We begin with a minibinder of 64 residues, set against a nuclear transport factor 2 family protein from Fibrobacter sp.

The target sequence is: MSRTTQEVFDSHLLLTLDWDLQTDIETNYSPGCILLSSYGAFYGRKGIQNAFRILESQIPDADFLYKTKSVFGEIAFLEWQAESDDVYIDDGADTYLIREGKIIGQTIHYTLQKRQK

The starting design is: MDFEKLRRRTAKIDTEEEILEYIEYLEGLLAALRADPDATEEEEDDLENVLMIAQIYYRTWFAQ

The two are predicted to dock like this:
């Protein structure tokens, strides 16, 4: 039996919080998945890895905080924040399409802001 | 080639001149890699990601 949308979403959030991206991608993402962001389209598990590398480079050693988690049918929604020493994100938002126990589609939006001090 | 080190180097750059020089350097590395018959698709993809990260950094913090 494949995992529910809720189970996949929870697993993804847990593994992302620990920044265990290899496990997250292998466990939770379909080989044919697509991620869309303001930087373009990212295809497959390698594309997901590349998208995560962009975020990691932008806000290294970030502390993530999940604000809104909502699941209905095959769709999950996440609002989140991230903080590091010099940069923060307070408007993170993702939507996931989860089918047959895997993420097959995702959108992600966030705005980088520099700390004043 | 150590792609993680190249990715991390972008975040340490704090002037427009330096980031533009780094982008030019990475473009040269990519051109050389594409001409290398021993280079793998994974290496090209990783270096393209490094370059994309530098380009996004430039647009985020320095471009108007």
């Amino acid at each position: 039996m494949s995992r529910t949308t809720q189970e996949v979403f929870d697993s993804h959030l847990l593994l992302t919080l620990d920044w265990d991206l290899q496990t997250d991608i292998e466990t939770n993402y379909s080989p044919g998945c697509i991620l869309l962001s303001s930087y373009g389209a990212f295809y497959g598990r390698k594309g997901i890895q590349n998208a995560f590398r962009i975020l990691e480079s932008q806000i290294p050693d970030a502390d993530f905080l999940y604000k809104t988690k909502s699941v209905f049918g095959e769709i999950a929604f996440l609002e989140w924040q991230a903080e590091s020493d010099d940069v923060y994100i307070d408007d993170g938002a993702d939507t996931y399409l989860i089918r047959e126990g895997k993420i097959i589609g995702q959108t992600i939006h966030y705005t980088l802001q520099k700390r004043q001090k | 080639m150590d792609f993680e080190k190249l990715r991390r180097r972008t975040a340490k750059i704090d002037t427009e001149e330096e980031i533009l020089e780094y982008i030019e350097y990475l473009e040269g590395l990519l051109a050389a890699l594409r001409a290398d018959p021993d280079a793998t698709e994974e290496e090209e993809d990783d270096l393209e990601n490094v370059l994309m990260i530098a380009q996004i950094y430039y647009r985020t913090w320095f471009a108007q």

Every structure and binding outcome here is computed; none has been measured.

The binder lays its third helix along the target. At one end, its Asp45 and Asp46 form salt bridges with the target's Lys46, and Asp46 also reaches Arg53. In the middle, binder residues Met52, Ile53 and Ile56 gather around the target's Ile54, with Tyr39 to one side. At the far end, the binder's Thr60 and Trp61 rest on the target loop around Leu112. From the first helix, Glu4 and Arg7 approach the target's Arg53.

Each variant is built on the best design so far, which we call the template, and is compared with it. Substitutions are always in the binder.

We start with Glu42Asp, in the third helix, where the glutamate has no lasting contact with the target. Introduced into this binder, it is predicted to be neutral for binding. The shorter aspartate forms a salt bridge with the target's Lys46, but the binder's Asp45 and Asp46 already serve that lysine, so another partner probably adds little. The template stays.

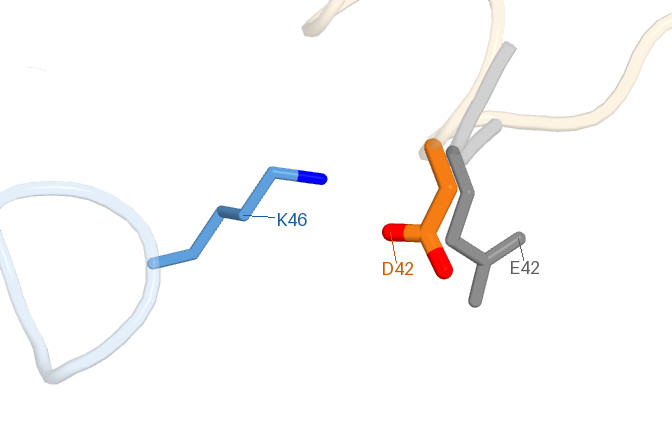
Glu42Asp beside the target's Lys46, with the old side chain in gray, the new one in orange and target residues in blue. Only one of the repeated predictions is pictured each time, with dashes for its possible hydrogen bonds; the discussion ignores those that don't recur across predictions.

Next is Met52Phe. The methionine lies against the target's Tyr39, Phe42 and Ile54. Relative to the template, the predicted interaction is neither stronger nor weaker. The ring keeps Tyr39 and Ile54 but gives up Phe42, and the binder's Glu4 loses its salt bridge to the target's Arg53. Either hydrophobic side chain seems to suit this patch, and we keep methionine.

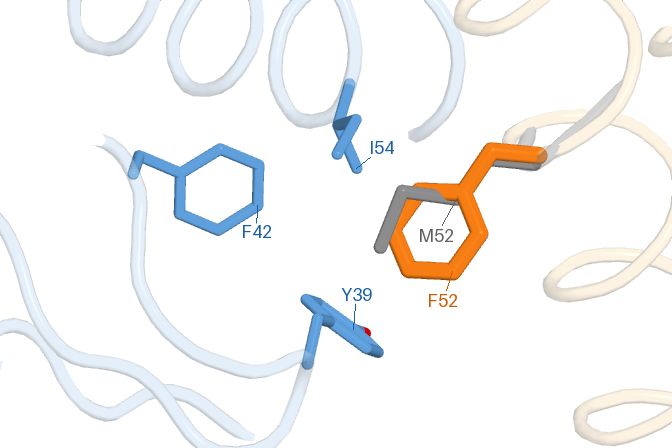
Met52Phe with the target's Tyr39, Phe42 and Ile54.

Trp61Asp replaces a tryptophan that spreads across the target's Leu112, Gln113 and Lys114. On this prediction, binding would be far weaker. The variant cannot be placed on the target with confidence, so there are no new contacts to read. Presumably a small, charged side chain cannot replace the broad surface of the indole ring.

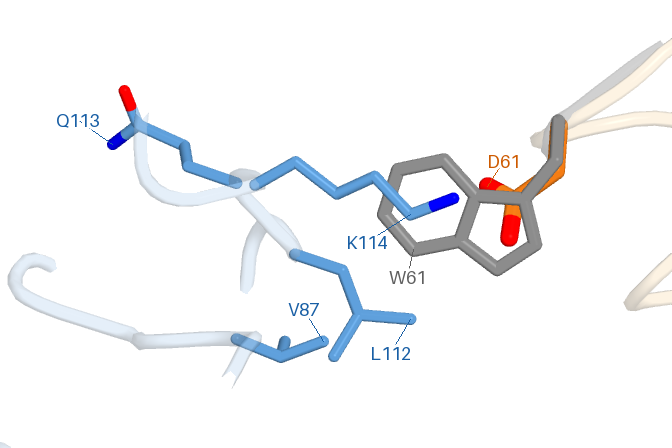
Trp61Asp, laid onto the template's pose, with the target's Val87, Leu112, Gln113 and Lys114.

With Ile56Met, we alter a residue touching the target's Tyr39 and Ile54. The binder's modelled grip loosens. Methionine reaches the same partners, so the contacts alone don't explain the loss. Perhaps compact, branched isoleucine fits more snugly than a long, flexible chain.

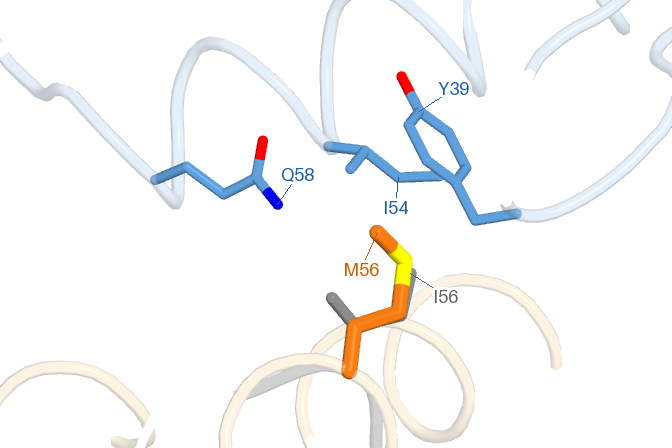
Ile56Met with the target's Tyr39, Ile54 and Gln58.

Over in the first helix, Ala11Leu enlarges a residue that just grazes the target's Ser57. Predicted affinity goes down. Leucine does make fuller contact with Ser57, but a bulky nonpolar group beside a polar serine may crowd the interface more than it helps. Alanine stays.

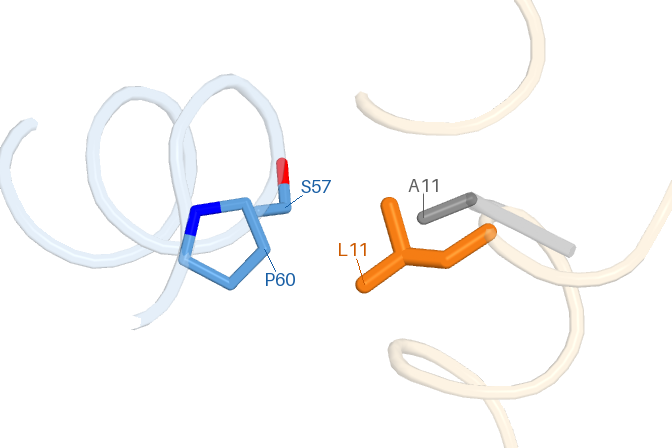
Ala11Leu with the target's Ser57 and Pro60.

Now consider Glu42Asp + Met52Phe + Thr60Arg. In the template, Glu42 has no regular partner, Met52 meets the target's Tyr39, Phe42 and Ile54, and Thr60 leans on its Leu112. Together, these are a large predicted setback, and no reliable bound arrangement emerges. The first two substitutions were each neutral alone, which might make us suspect the arginine, but this variant cannot separate its effect from that of the combination.

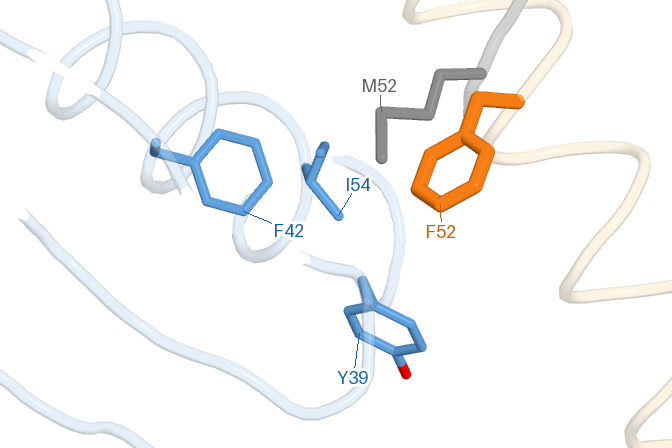
Met52Phe, one of this variant's substitutions, with the target's Tyr39, Phe42 and Ile54.

A related set is Asn49Leu + Met52Phe + Thr60Arg. Met52 and Thr60 start as before, while Asn49 touches the target's Asn50 and hydrogen-bonds to its backbone. Compared with the template, the predicted interaction is stronger, and this becomes our new template.

Leu49 trades the hydrogen bond for contact with the target's Asn50, Arg53 and Ile54. Phe52 sits against Tyr39 and Ile54, and Arg60 both touches Leu112 and hydrogen-bonds to its backbone. Elsewhere, the binder's Arg8 gains a salt bridge with the target's Glu56, while its Glu4 lets go of Arg53 and its Asp45 of Lys46. Extending the hydrophobic cover around Ile54 is a plausible reason for the gain, though no single substitution can take the credit. Evidently, arginine at position 60 can be accommodated.

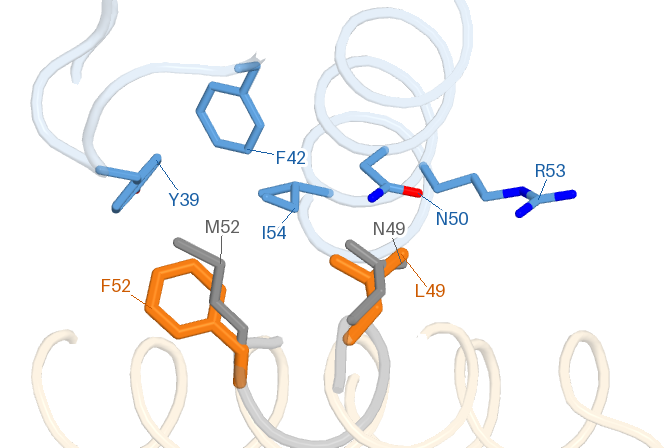
Asn49Leu and Met52Phe with the target's Tyr39, Phe42, Asn50, Arg53 and Ile54.

On this template we try Ile56Phe, where the isoleucine now touches only the target's Tyr39. By this prediction, binding would be much weaker. The ring reaches Ile54 as well as Tyr39, so more contact has not meant a better fit. Taken with methionine, this suggests that the site has little room for a longer or bulkier side chain.

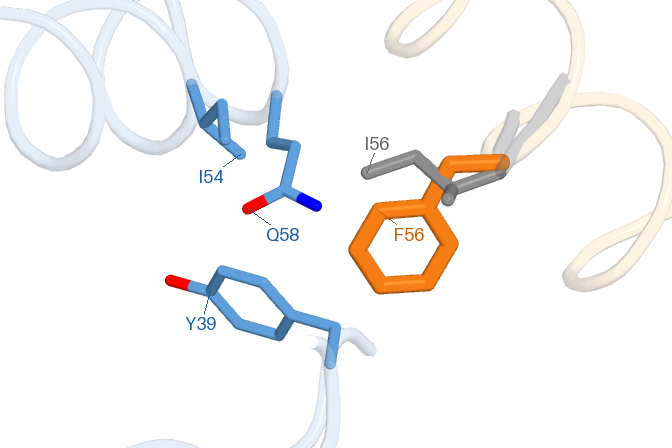
Ile56Phe with the target's Tyr39, Ile54 and Gln58.

Ile53Leu swaps one isomer for another at a position resting on the target's Ile54 and Ser57. The predicted hold on the target slackens. Leucine keeps both partners, but the surroundings shift: the binder's Arg7 leaves the target's Arg53 for a hydrogen bond to Ser57, and the salt bridges from Arg8 to the target's Glu56 and from Asp46 to its Lys46 disappear. The different branching may change how the binder seats itself.

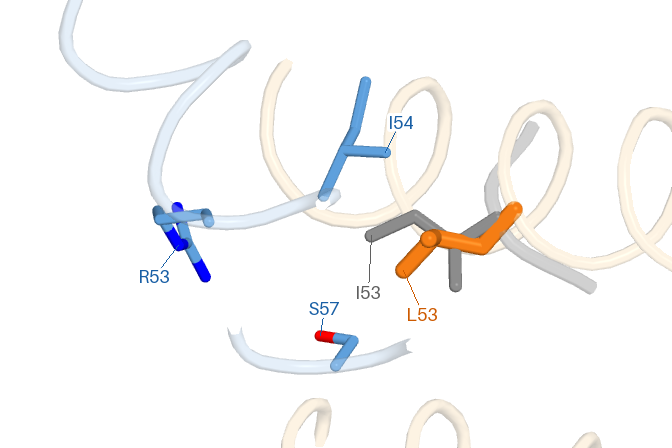
Ile53Leu with the target's Arg53, Ile54 and Ser57.

Ile53Thr keeps the branching of that same isoleucine, over the target's Ile54 and Ser57, in a smaller and more polar form. Computed affinity falls. Threonine only brushes those residues, although the binder's Arg7 comes to rest on Ser57. With leucine in mind, we can infer that both isoleucine's shape and its nonpolar bulk matter, and we retain it.

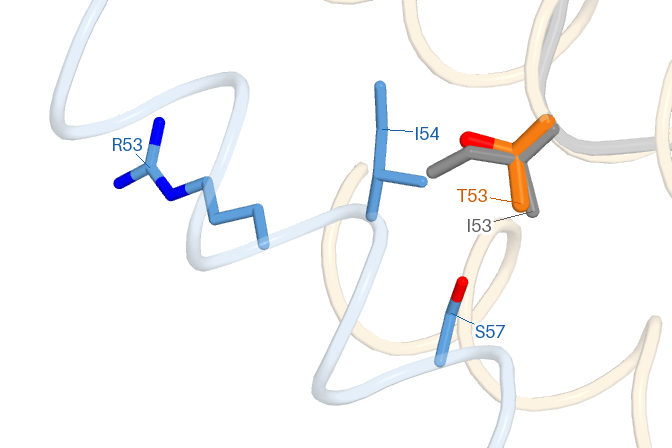
Ile53Thr with the target's Arg53, Ile54 and Ser57.

We return to Ala11Leu, since on the present template the alanine touches the target's Pro60. The substitution is again a predicted setback. Leucine reaches Ser57, Gln58 and Pro60, while the binder's Arg7 loses its contact with the target's Arg53. The same result on both templates suggests that the first helix sits best with a small residue here.

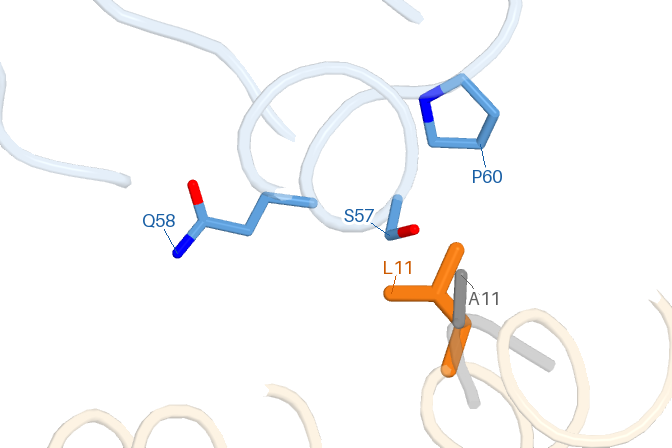
Ala11Leu with the target's Ser57, Gln58 and Pro60.

Phe52Arg puts a charge where the ring meets the target's Tyr39 and Ile54. Against the template, the modelled interaction is far weaker. Arginine hydrogen-bonds to the backbone of Tyr39 but loses the ring's nonpolar contacts. The binder's Ile56 picks up the target's Ile54, and its Arg8 parts from Glu56. A hydrogen bond is probably poor payment for bringing a charge onto a patch that accepted both methionine and phenylalanine.

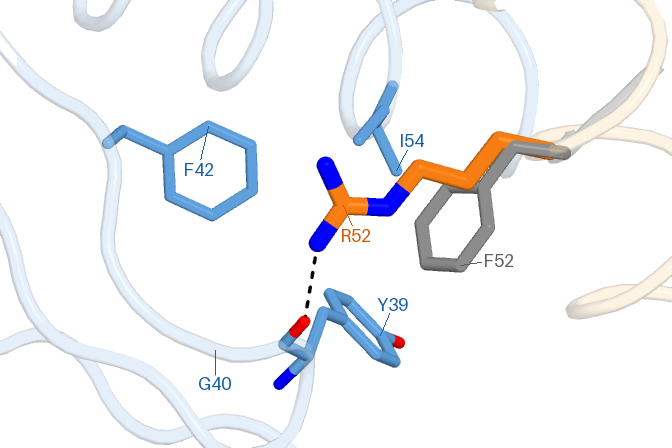
Phe52Arg with the target's Tyr39, Gly40, Phe42 and Ile54.

Next comes Glu27Lys + Phe52Gln + Arg60Glu. Glu27, in the second helix, has no consistent target contact; Phe52 covers the target's Tyr39 and Ile54; and Arg60 touches its Leu112 and bonds to that residue's backbone. On this prediction, the set would weaken binding greatly.

Lys27 finds no partner either, Gln52 merely skims Tyr39, Phe42 and Ile54, and Glu60 stays against Leu112 without the hydrogen bond. The binder's Arg8 and Asp46 lose salt bridges to the target's Glu56 and Arg53, respectively, though Glu4 regains Arg53. Lost hydrophobic cover and the missing backbone bond could both contribute, and we cannot apportion the blame.

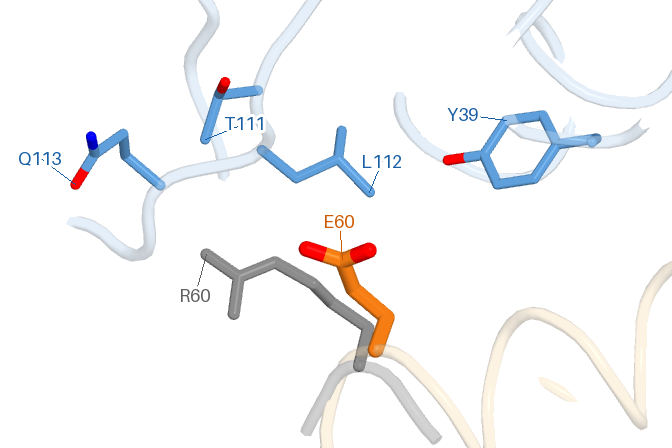
Arg60Glu, one of this variant's substitutions, with the target's Tyr39, Thr111, Leu112 and Gln113.

Arg60Tyr changes that arginine alone, with its contact and backbone hydrogen bond to the target's Leu112. The binder's predicted grip is loosened. Tyrosine makes both interactions too, so the contacts leave this unexplained. Arginine's flexibility or its charge may suit the loop better than a rigid ring does, and it stays.

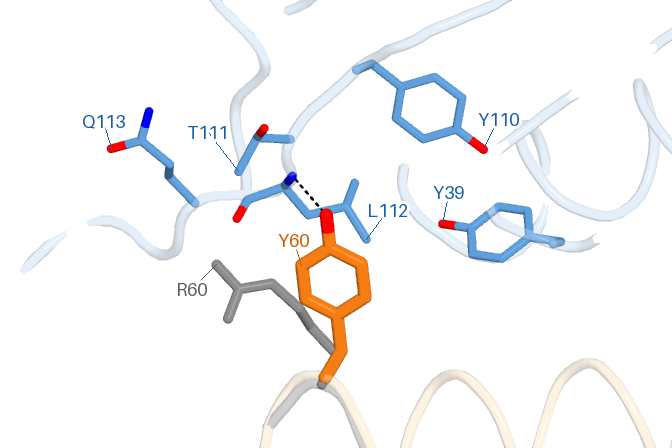
Arg60Tyr with the target's Tyr39, Tyr110, Thr111, Leu112 and Gln113.

Back in the first helix, Glu4Lys reverses the charge of a residue with no persistent target contact in this template. Predicted affinity goes up. Lysine forms a salt bridge with the target's Glu56, and the binder's Arg7 settles against Ser57. In the starting design, Glu4 lay near that same target glutamate, so the likely gain is an attraction in place of an unfavorable like charge. We carry Lys4 forward into the template.

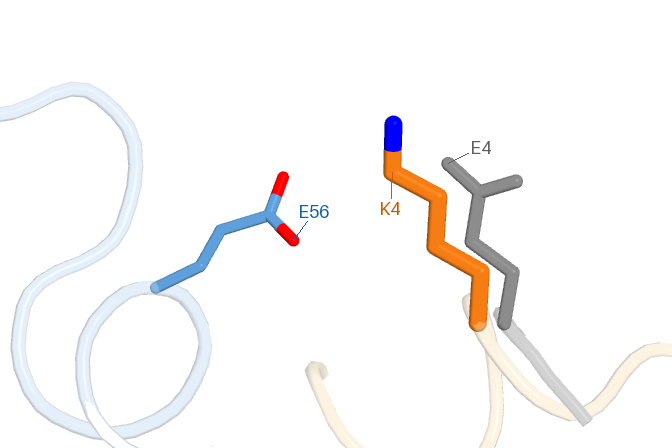
Glu4Lys with the target's Glu56.

One turn along, Arg8Tyr replaces an arginine that now forms salt bridges with the target's Glu56 and Asp61. For binding, the change is predicted to be neutral. Tyrosine lies against Glu56 and hydrogen-bonds to it, while the binder's Arg7 slips off the target's Ser57. The new interactions seem to make up for the lost charge pairs, but with no gain we keep arginine.

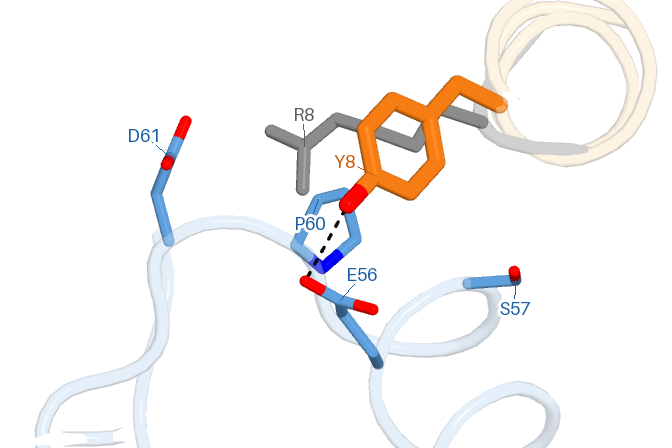
Arg8Tyr with the target's Glu56, Ser57, Pro60 and Asp61.

Trp61Gln revisits the tryptophan lying across the target's Leu112, Gln113 and Lys114. Relative to the template, the computed interaction is much weaker. Glutamine makes no lasting contact. The binder's Asp14 and Arg60 find the target's Lys114 and Ser38, respectively, but Ala11 loses the target's Pro60, Asp46 its Lys46, and Ile53 its Ser57. Since neutral glutamine fares badly as aspartate did, the likely cause is the missing ring rather than charge alone.

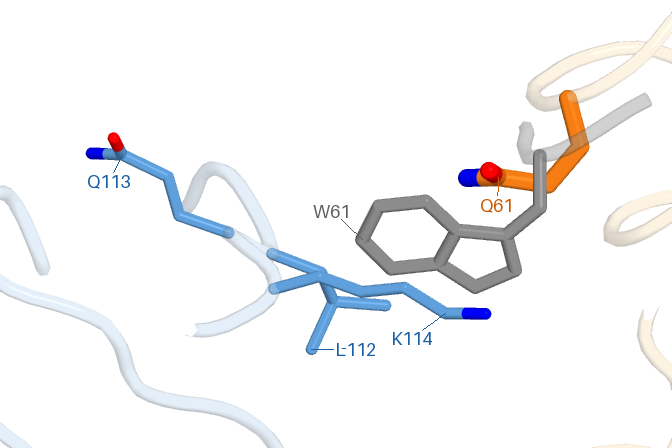
Trp61Gln with the target's Leu112, Gln113 and Lys114.

Arg8Met + Ile53Phe + Arg60Asp spans both contacting helices. In the template, Arg8 pairs with the target's Glu56 and Asp61, Ile53 rests on its Ile54 and Ser57, and Arg60 bonds to the backbone of its Leu112. The prediction is for far weaker binding.

Met8 touches Ser57 and forms no salt bridges, Phe53 meets Ser57 and Gln58 but leaves Ile54, and Asp60 turns from Leu112 to hydrogen-bond with Tyr39. Other contacts rearrange too, with the binder's Phe52 reaching the target's Phe42 and its Ile56 reaching Ile54. The loss fits the sensitivity we have seen at positions 53 and 60, but cannot be pinned on one substitution.

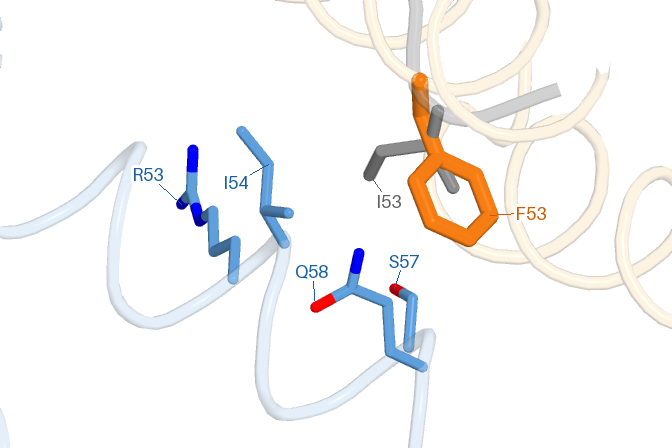
Ile53Phe, one of this variant's substitutions, with the target's Arg53, Ile54, Ser57 and Gln58.

Thr10Ser removes a methyl group from a first-helix residue with no regular contact on the target. The modelled grip tightens, and the variant becomes the template. Serine makes no regular contact either, and the binder's Arg7 and Ala11 lose touch with the target's Ser57 and Pro60, respectively. The contacts do not explain the gain; a subtle change in how the first helix sits is only a guess.

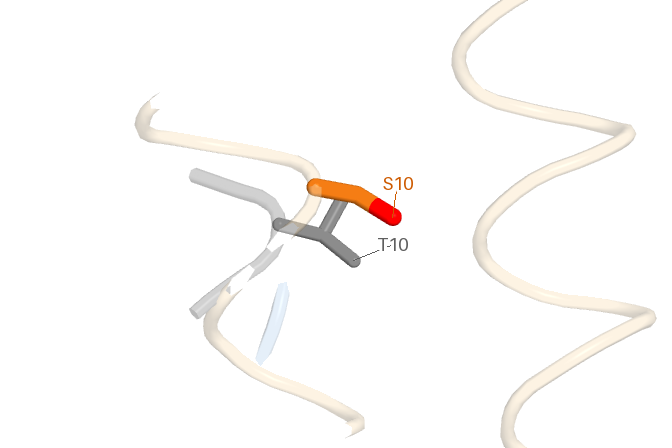
Thr10Ser, with no target residue near enough to be drawn.

That leaves the best design overall, carrying Glu4Lys + Thr10Ser + Asn49Leu + Met52Phe + Thr60Arg. It is predicted to bind far better than the starting design, with a confidently modelled interface.

Its sequence is: MDFKKLRRRSAKIDTEEEILEYIEYLEGLLAALRADPDATEEEEDDLELVLFIAQIYYRRWFAQ

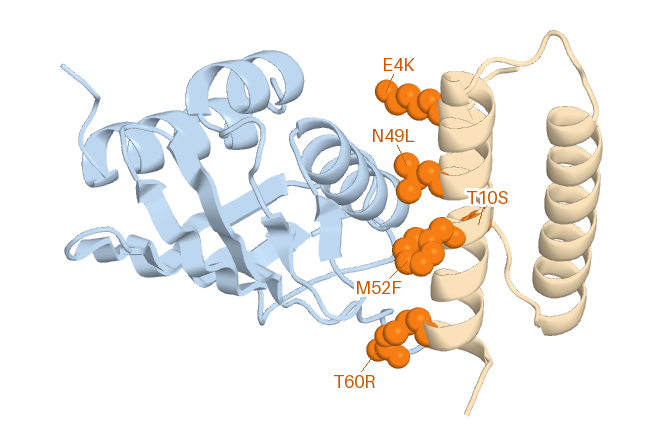
The whole final complex, with the target in pale blue, the binder in pale orange and the side chains that differ from the start as orange spheres.

So what does this target want from a binder? The predictions favor a well-fitted hydrophobic face on the third helix, covering the target's Ile54 and Tyr39. That means leucine at binder position 49, though it was tested only in combination; phenylalanine or methionine at 52; and isoleucine at 53 and 56. At the target's Leu112 loop, they strongly favor tryptophan at 61, and prefer arginine to tyrosine at 60, where it bonds to the backbone.

Around this core, the favored design has complementary charges. The binder's Asp46 pairs with the target's Lys46 and Arg53, and its Arg8 with Glu56 and Asp61, although tyrosine serves about as well at 8. Lysine is preferred to glutamate at binder position 4, even though its salt bridge does not persist in the final model, and serine is preferred at 10 for reasons that remain unclear.

The predictions argue against a charge at binder position 52, smaller polar residues at 61, extra bulk at 11 or 56, and even conservative replacements at 53. Acidic residues at 60 are also suspect, though they appeared only alongside other substitutions. Above all, an added contact is not enough: on this target, the predictions favor side chains that match the shape and polarity of the surface they meet.